# Supplementary Note: Mutations in a Nanobody Against a Protein Tyrosine Phosphatase Family Protein from Nevskiaceae

Target, protein tyrosine phosphatase family protein (Nevskiaceae), numbered sequentially: MPSLISYVHISNTIATAGQPQAEHFALLARAGYKTVINLAVPTSSNFMPNEVEHCAQQGLDYIHLPVAWNNPTREDFEKFVTAMKSLSDSKSFIHCALNKRVSVFVFLYRVIELGETVEVASQEPQQIWAPNEIWSKFKHDMLAGFKP

Starting binder, a nanobody, also numbered sequentially rather than by an antibody scheme: QVQLVETGGGLVQAGGSLRLSCAASGRTLSDYAIAWFRQAPGTEREFVALININDYTEYADSVKGRFVISRDNDKNMAYLQMNSLKSEDTAIYYCGAQDPYNDSEVPDPSGIDYWGQGTQVTVSS

Backbone model:
């Protein structure tokens, strides 16, 4: 548990947090992570412009999939799913600014793609935040479009 | 609470330069993303420039290449250097700060948690 903003261990292959600081990337590599996925937009208050270079210095792959705070879309989620599926056997660290966007995206991934129940997948995101109207609607719309 | 006071406004000829300052008190500015907005009469506040806590900068298209945002954390100050001023740059300029725990995107005024009182810039032909 390094001093990462709102760090959550999801599974043996998935952990989430807010924006890492420079010293965290070496710790992620030592912990066996292979890929960092960043959902933050560049205009966030703690966005790190040289994150790709920090990742490269530690042998970490970096995927930036920016999700607008006020307008998450199905296309955003589909890009995320594609990235996650390409990495299913390796450890992924997924972050945004404060873990709020990521908490919703990982919740949706666990329910829609991994087949977990809403009850089980909700345990971790409940500790991070109560989604606002936009993110609650996004979450419900994505679930409603999912055919069990 | 952080309090912000803008200075450096005034009357300037088209083509001229002006440097706005934003002094912070109550809290250290280094913990905040800082933005400049401007408002002409009868309009809404429009985004001008951003500098975040890691020194990432972004500019409105209308000012790119002419304006430079910066900060001096030792002095608890932020600045907007405005070069090649045009009459359409005439406005009240506001310094704003975004709390690091706010996820709203700064170019939207709702992303700003603390506002200064503003300083008038008037560009004459």
């Amino acid at each position: 548990m390094p001093s990462l903003i709102s760090y959550v261990h999801i599974s043996n292959t998935i952990a989430t947090a807010g924006q890492p600081q420079a010293e965290h990337f070496a710790l992620l590599a030592r912990a066996g992570y292979k890929t960092v996925i960043n959902l933050a937009v560049p205009t966030s208050s703690n966005f790190m412009p040289n994150e790709v270079e920090h990742c490269a210095q530690q042998g970490l792959d970096y995927i930036h999939l920016p999700v607008a705070w006020n307008n998450p879309t199905r296309e955003d989620f589909e890009k995320f799913v594609t990235a996650m599926k390409s990495l299913s056997d390796s450890k992924s660290f997924i972050h945004c600014a404060l873990n709020k966007r990521v908490s919703v995206f990982v919740f949706l991934y666990r329910v829609i793609e991994l087949g977990e129940t809403v009850e089980v997948a909700s345990q971790e995101p409940q500790q991070i935040w109560a989604p606002n109207e936009i993110w609650s609607k996004f979450k419900h719309d994505m679930l409603a479009g999912f055919k069990p | 609470q952080v309090q912000l006071v803008e200075t450096g406004g005034g009357l300037v000829q088209a083509g001229g330069s002006l440097r706005l300052s934003c002094a912070a008190s109550g809290r250290t500015l280094s913990d905040y993303a800082i933005a400049w907005f401007r408002q002409a009469p009868g309009t809404e506040r429009e985004f001008v420039a951003l500098i975040n806590i890691n020194d990432y900068t972004e500019y409105a298209d209308s000012v790119k290449g002419r304006f430079v945002i910066s900060r001096d954390n030792d002095k608890n100050m932020a600045y907007l250097q405005m070069n090649s001023l045009k009459s359409e740059d005439t406005a009240i300029y506001y310094c704003g700060a975004q709390d690091p725990y706010n996820d709203s995107e700064v170019p939207d005024p709702s992303g700003i948690d603390y506002w200064g009182q503003g300083t008038q810039v008037t560009v004459s032909s």

All structures and all binding outcomes in this note were computed; none was measured in an experiment.

## I to S at position 53, Q to E at position 98, P to T at position 100

Scored I to S at position 53, Q to E at position 98 and P to T at position 100 together. Verdict: a predicted loss. In the starting binder, I53 in CDR2 shared a backbone-to-backbone hydrogen bond with target S45 and rested against target S45 and N46. In CDR3, Q98 only grazed target S45, while the backbone of P100 hydrogen-bonded to that same residue. The variant could not be placed reliably on the target, so its new contacts are unknown. Serine is smaller and more polar than isoleucine, which may have weakened the CDR2 contact, but the three mutations were not separated. The starting binder remained the running best.

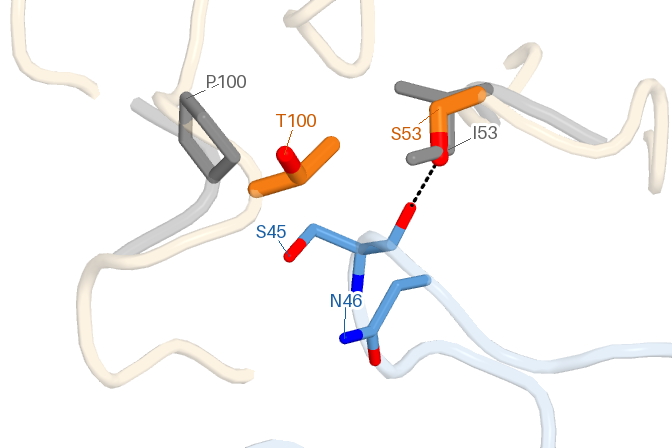
Close-up of I53S and P100T with target residues S45 and N46; the old side chains are gray, the new ones orange and the target's residues blue. Throughout, dashed lines are the polar contacts of just the one model drawn; the text goes by what most predictions agree on, which may be fewer bonds.

## E to V at position 105

Quick pass on E to V at position 105: the mutation was predicted to hurt binding, and by a large margin. E105 sits in CDR3. In the running best it lay against target V41 and A68, and its side chain hydrogen-bonded to the backbone of target W69. Valine cannot form that side-chain hydrogen bond and carries no charge, which probably accounts for at least part of the loss. No trustworthy pose emerged for the variant, so any replacement contacts could not be read. The running best was kept.

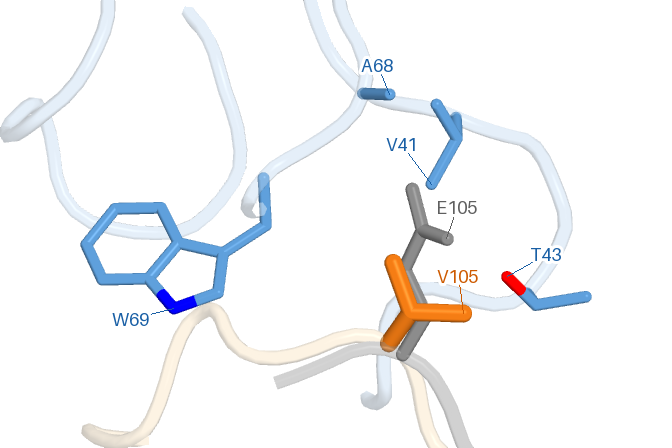
Close-up of E105V with target residues V41, T43, A68 and W69.

## Y to D at position 56

The binder bearing Y to D at position 56 was predicted to engage the target far less tightly than the running best did. Y56, in CDR2, packed against target P42, F47 and P49, a largely hydrophobic group. Aspartate is smaller, charged and has no aromatic ring, so it was likely a poor substitute in those surroundings. The modelled position of the variant was too uncertain to show what D56 touched, if anything. The running best did not change.

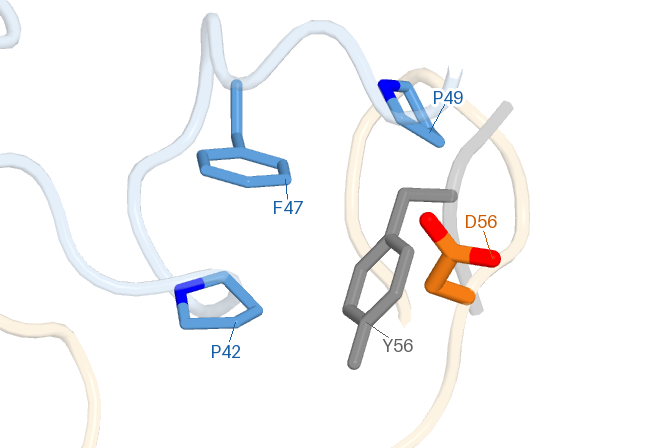
Close-up of Y56D with target residues P42, F47 and P49.

## P to A at position 100

Put simply, P to A at position 100 was predicted to make this binder stick to the target about as it had before. The contact of P100 in CDR3 was a hydrogen bond from its backbone to target S45, and A100 kept it. Because that bond did not depend on the side chain, the tolerance for alanine is understandable. Nearby, binder Q98 now packed against target S45, and the backbone of binder D99 gained a hydrogen bond to it. These additions brought no clear predicted benefit. The mutation was not carried forward.

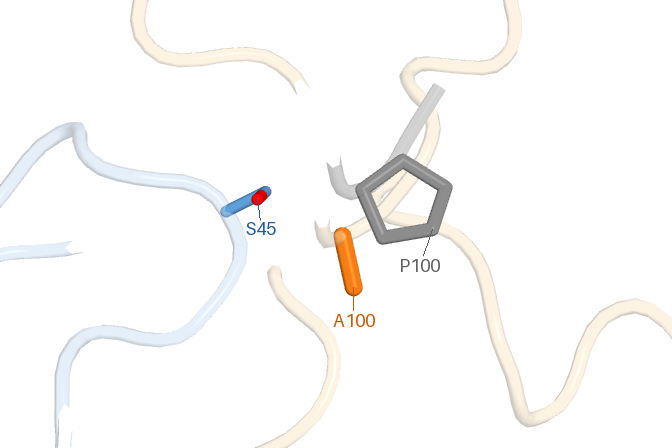
Close-up of P100A with target residue S45.

## I to V at position 53, Y to I at position 56

Scored I to V at position 53 with Y to I at position 56. Verdict: a large predicted loss. Both positions are in CDR2. I53 contributed the backbone-to-backbone hydrogen bond with target S45 and contacts with target S45 and N46; Y56 covered target P42, F47 and P49. The variant's pose was not dependable enough to compare contacts. Isoleucine is hydrophobic but lacks tyrosine's aromatic ring, so hydrophobicity alone may not suffice at position 56. The change at position 53 was milder, but its share of the loss cannot be isolated. The running best stood.

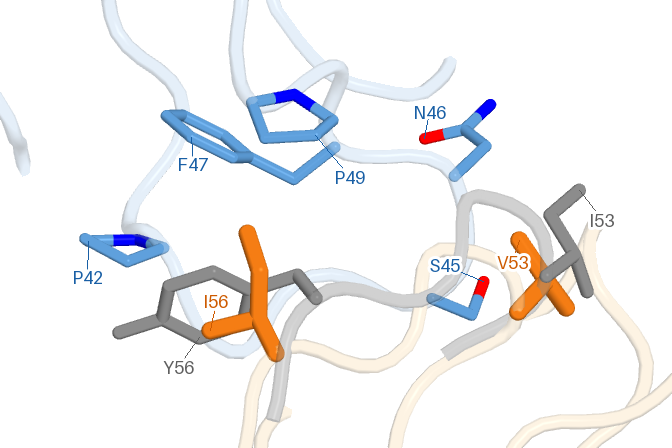
Close-up of I53V and Y56I with target residues P42, S45, N46, F47 and P49.

## E to D at position 105

Quick pass on E to D at position 105: the mutation was predicted to be roughly neutral for binding. E105 had packed against target V41 and A68 and hydrogen-bonded through its side chain to the backbone of target W69. The shorter D105 made only light contact with target V41, T43, A68, W69 and N70. Aspartate retained the negative charge, which may have offset the weaker contacts; valine, which lacks it, had fared far worse here. The running best still carried E105.

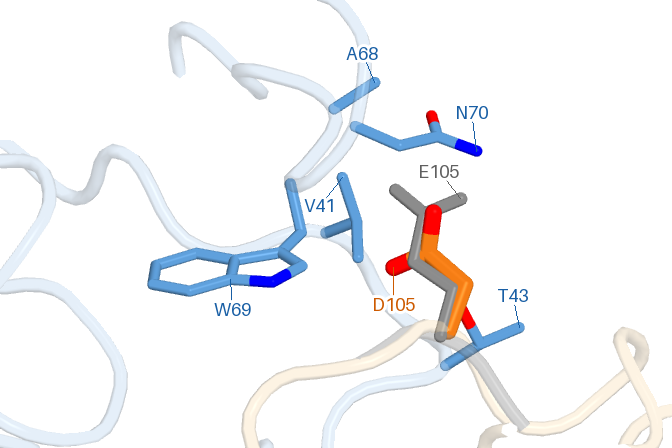
Close-up of E105D with target residues V41, T43, A68, W69 and N70.

## P to V at position 100, N to S at position 102, P to N at position 107

The binder bearing P to V at position 100, N to S at position 102 and P to N at position 107 was predicted to engage the target far more tightly than the running best did. All three positions are in CDR3. V100 gave up the backbone hydrogen bond to target S45 and merely brushed target S45 and L98. S102 touched the same two residues as lightly as N102 had, and N107 still packed against target T43, as P107 had.

The clearer gains lay at neighboring binder residues: D103 packed against target K100, E105 hydrogen-bonded to target T43, and V106 formed a backbone-to-backbone hydrogen bond with target T43. These new polar contacts may explain the improvement, though no single mutation can be credited. All three were carried forward, making this variant the new running best.

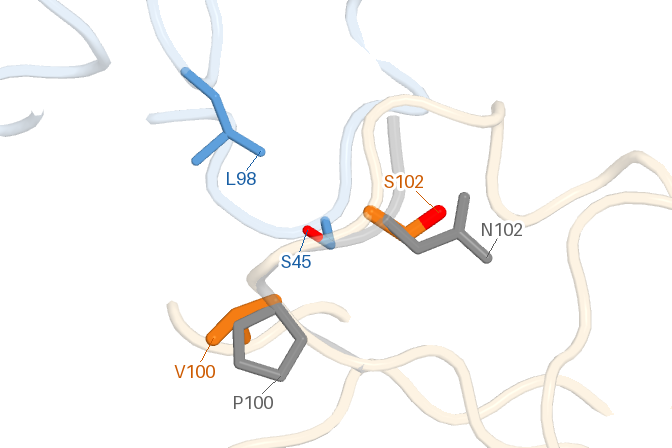
Close-up of P100V and N102S with target residues S45 and L98.

## Y to F at position 101, N to A at position 107

Put simply, Y to F at position 101 with N to A at position 107 was predicted to make this binder stick to the target much less tightly. At both CDR3 positions the direct contacts looked little changed: residue 101 stayed at the edge of target L98, and residue 107 still packed against target T43. Elsewhere, binder D103 lost its packing against target L98 and its salt bridge with target R101. Losing that charge pairing may have contributed, but the contacts do not fully account for so large a drop, nor do they show which mutation caused it. The running best kept Y101 and N107.

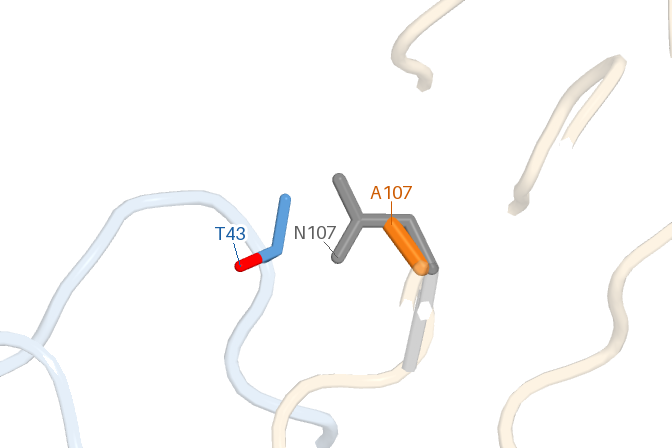
Close-up of N107A with target residue T43.

## N to I at position 54, D to Y at position 103, E to I at position 105

Scored N to I at position 54, D to Y at position 103 and E to I at position 105. Verdict: a large predicted loss. In the running best, the side chain of N54 in CDR2 hydrogen-bonded to the backbone of target N46 and F47. In CDR3, D103 packed against target W69, L98 and K100 and formed salt bridges with target K100 and R101. E105 packed against target V41 and hydrogen-bonded to target T43 and to the backbone of target W69. All three mutations removed polar or charged groups that had been making such bonds, a likely reason for the loss, although their effects were not separated. The variant had no reliable pose of its own. The running best was unchanged.

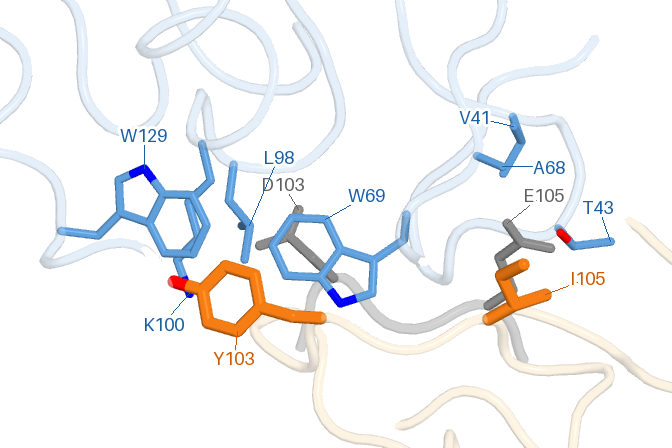
Close-up of D103Y and E105I, with the variant laid onto the earlier design's pose, and target residues V41, T43, A68, W69, L98, K100 and W129.

## V to P at position 106, N to L at position 107

Quick pass on V to P at position 106 with N to L at position 107: the pair was predicted to hurt binding badly. V106 in CDR3 had shared a backbone-to-backbone hydrogen bond with target T43 and packed against target S45. P106 packed against target T43 instead, without that bond; L107 held the packing on target T43 that N107 had made.

Binder D103 lost its packing against target L98 and K100 and its salt bridge with target R101. In exchange, Y56 reached target T43, Y101 packed against target L98, and the backbone of D103 hydrogen-bonded to target W69. Proline's backbone is less able to hydrogen-bond than valine's, which may explain part of the loss, but the effect of leucine was not isolated. The running best stayed in place.

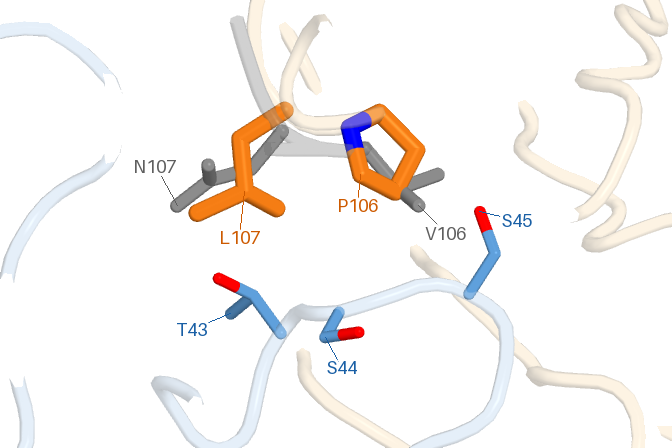
Close-up of V106P and N107L with target residues T43, S44 and S45.

## D to S at position 99, Y to R at position 101

The binder bearing D to S at position 99 and Y to R at position 101 was predicted to engage the target more tightly than the running best did. Both CDR3 positions had only light contacts before and after: residue 99 at target S45, residue 101 at target L98. Together the mutations removed a negative charge and added a positive one, but the contacts do not show why this should help. The gain belongs to the pair, since neither mutation was modelled alone. Both were carried forward in a new running best.

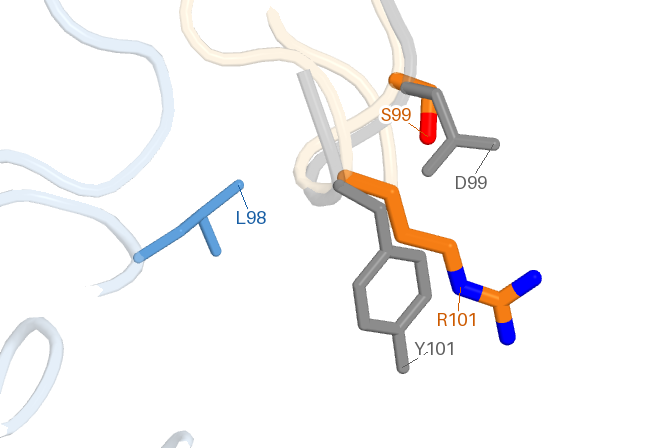
Close-up of D99S and Y101R with target residue L98.

## N to S at position 52, Y to T at position 56, N to Y at position 107

Put simply, N to S at position 52, Y to T at position 56 and N to Y at position 107 were together predicted to make this binder stick to the target much less tightly. In CDR2, the side chain of N52 had hydrogen-bonded to the backbone of target S44 and F47 and packed against target S45, while Y56 had covered target P42, F47 and P49. In CDR3, N107 had packed against target T43. Threonine is smaller than tyrosine and lacks its ring, so weaker packing at position 56 is a plausible contributor. The variant's placement was too doubtful to reveal its contacts, and the three effects remain entangled. The running best was retained.

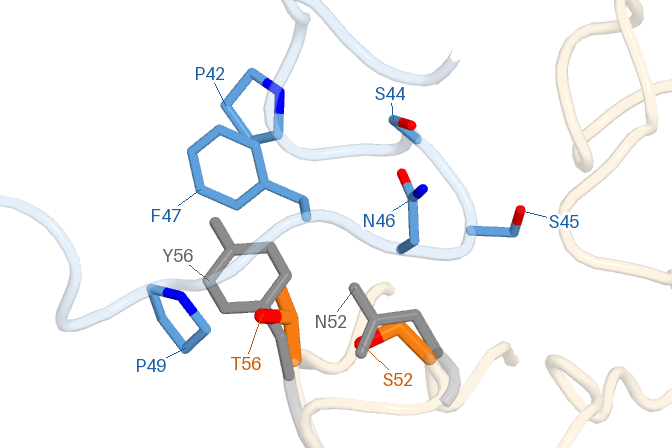
Close-up of N52S and Y56T with target residues P42, S44, S45, N46, F47 and P49.

## I to F at position 53, R to Q at position 101

Scored I to F at position 53 with R to Q at position 101. Verdict: a large predicted loss. F53 in CDR2 preserved the backbone-to-backbone hydrogen bond with target S45, but its packing moved from target N46 to target S45. Q101 in CDR3 still only skimmed target L98, and binder E105 gained packing against target W69. Phenylalanine's greater bulk may have suited this spot poorly, yet glutamine also removed the positive charge of R101, and the two effects cannot be told apart. The running best retained I53 and R101.

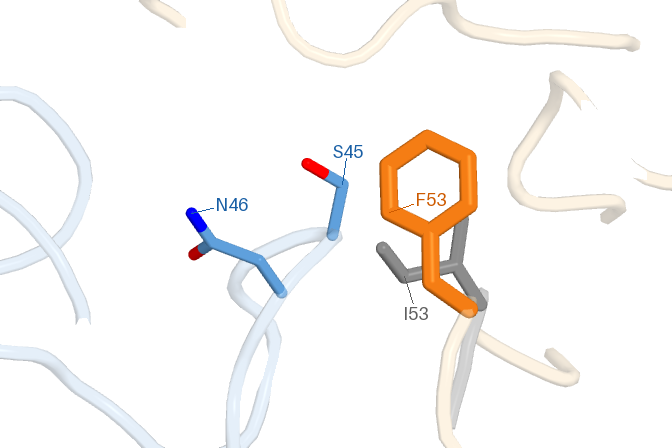
Close-up of I53F with target residues S45 and N46.

## S to G at position 110

Quick pass on S to G at position 110: the mutation was predicted to be about neutral for binding. Although it lies in CDR3, S110 had no lasting contact with the target, and neither did G110. Removing a small side chain that does not take part in the interface would be expected to matter little. The running best continued with S110.

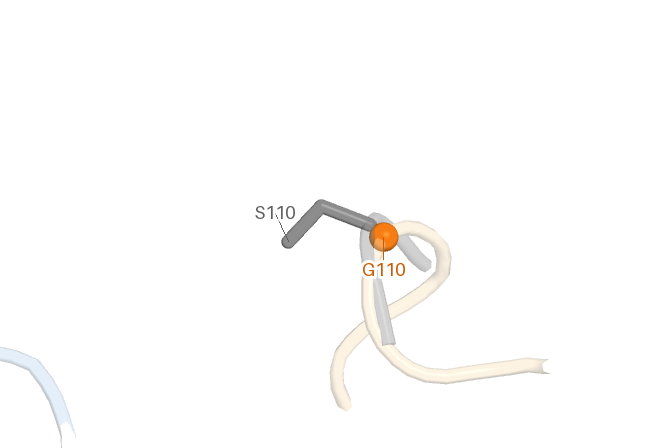
Close-up of S110G, with no target residue close enough to be drawn.

## S to G at position 104

The binder bearing S to G at position 104 was predicted to engage the target more tightly than the running best did. S104 in CDR3 had made only slight contact with target W69, and G104 did the same. The visible change was next door, where binder E105 gained packing against target W69. Glycine's smaller size may have allowed that closer fit, though the contacts offer no proof. The mutation was modelled alone, so the predicted gain can be assigned to it. It was carried forward.

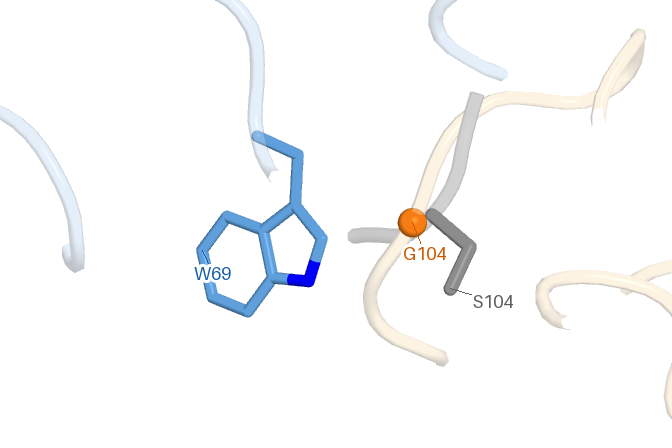
Close-up of S104G with target residue W69.

## Overall best design

The variant with G104 was the overall best, predicted to bind far more tightly than the starting binder. It differs from the start by D99S, P100V, Y101R, N102S, S104G and P107N, all in CDR3.

Final binder: QVQLVETGGGLVQAGGSLRLSCAASGRTLSDYAIAWFRQAPGTEREFVALININDYTEYADSVKGRFVISRDNDKNMAYLQMNSLKSEDTAIYYCGAQSVRSDGEVNDPSGIDYWGQGTQVTVSS

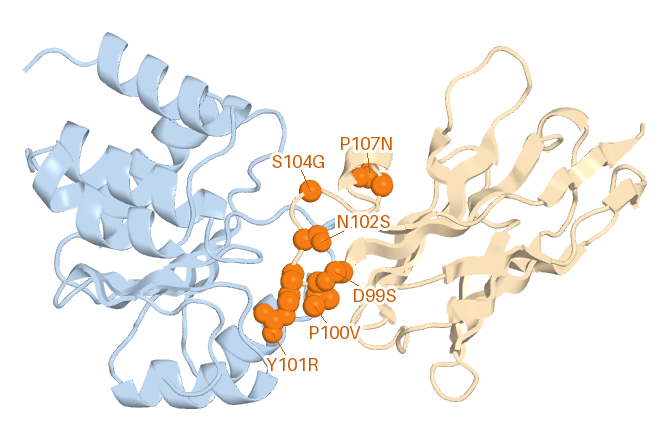
The whole final complex, with the target in pale blue, the binder in pale orange and the side chains that differ from the start as orange spheres.

## What this target wants from a binder

The predictions favor a CDR2 that lines the target's V41 to P49 loop. Position 56 is the clearest case: it wants a large aromatic side chain against target P42, F47 and P49. Aspartate alone was costly, and isoleucine and threonine appeared only in losing combinations. Asparagines at positions 52 and 54 suit the exposed backbone of target S44, N46 and F47, and isoleucine at position 53 suits target S45 and N46. Support for these three is weaker, because their replacements were always tested alongside other mutations.

In CDR3, position 105 favors an acid. Glutamate and aspartate were predicted to perform similarly, whereas valine alone was far worse. An acid at position 103 fits the positive charge of target K100, though its replacement was tested only in combination. At position 106, a residue that keeps the backbone hydrogen bond with target T43 seems preferable to proline, with the same caution. Asparagine at position 107 arrived in a winning combination, while alanine, leucine and tyrosine there appeared only in losing ones.

Glycine is favored at position 104. Position 100 tolerated alanine and accepted valine within an improved combination, so its backbone hydrogen bond to target S45 does not seem essential. Serine at position 99 and arginine at position 101 helped as a pair, for reasons the contacts leave open. Position 110 appears free to vary between serine and glycine.

The main things to avoid are losing the aromatic ring at position 56 and replacing the acid at position 105 with a hydrophobic side chain. More tentatively, the predictions also advise against removing the polar side chains at positions 52, 54 and 103.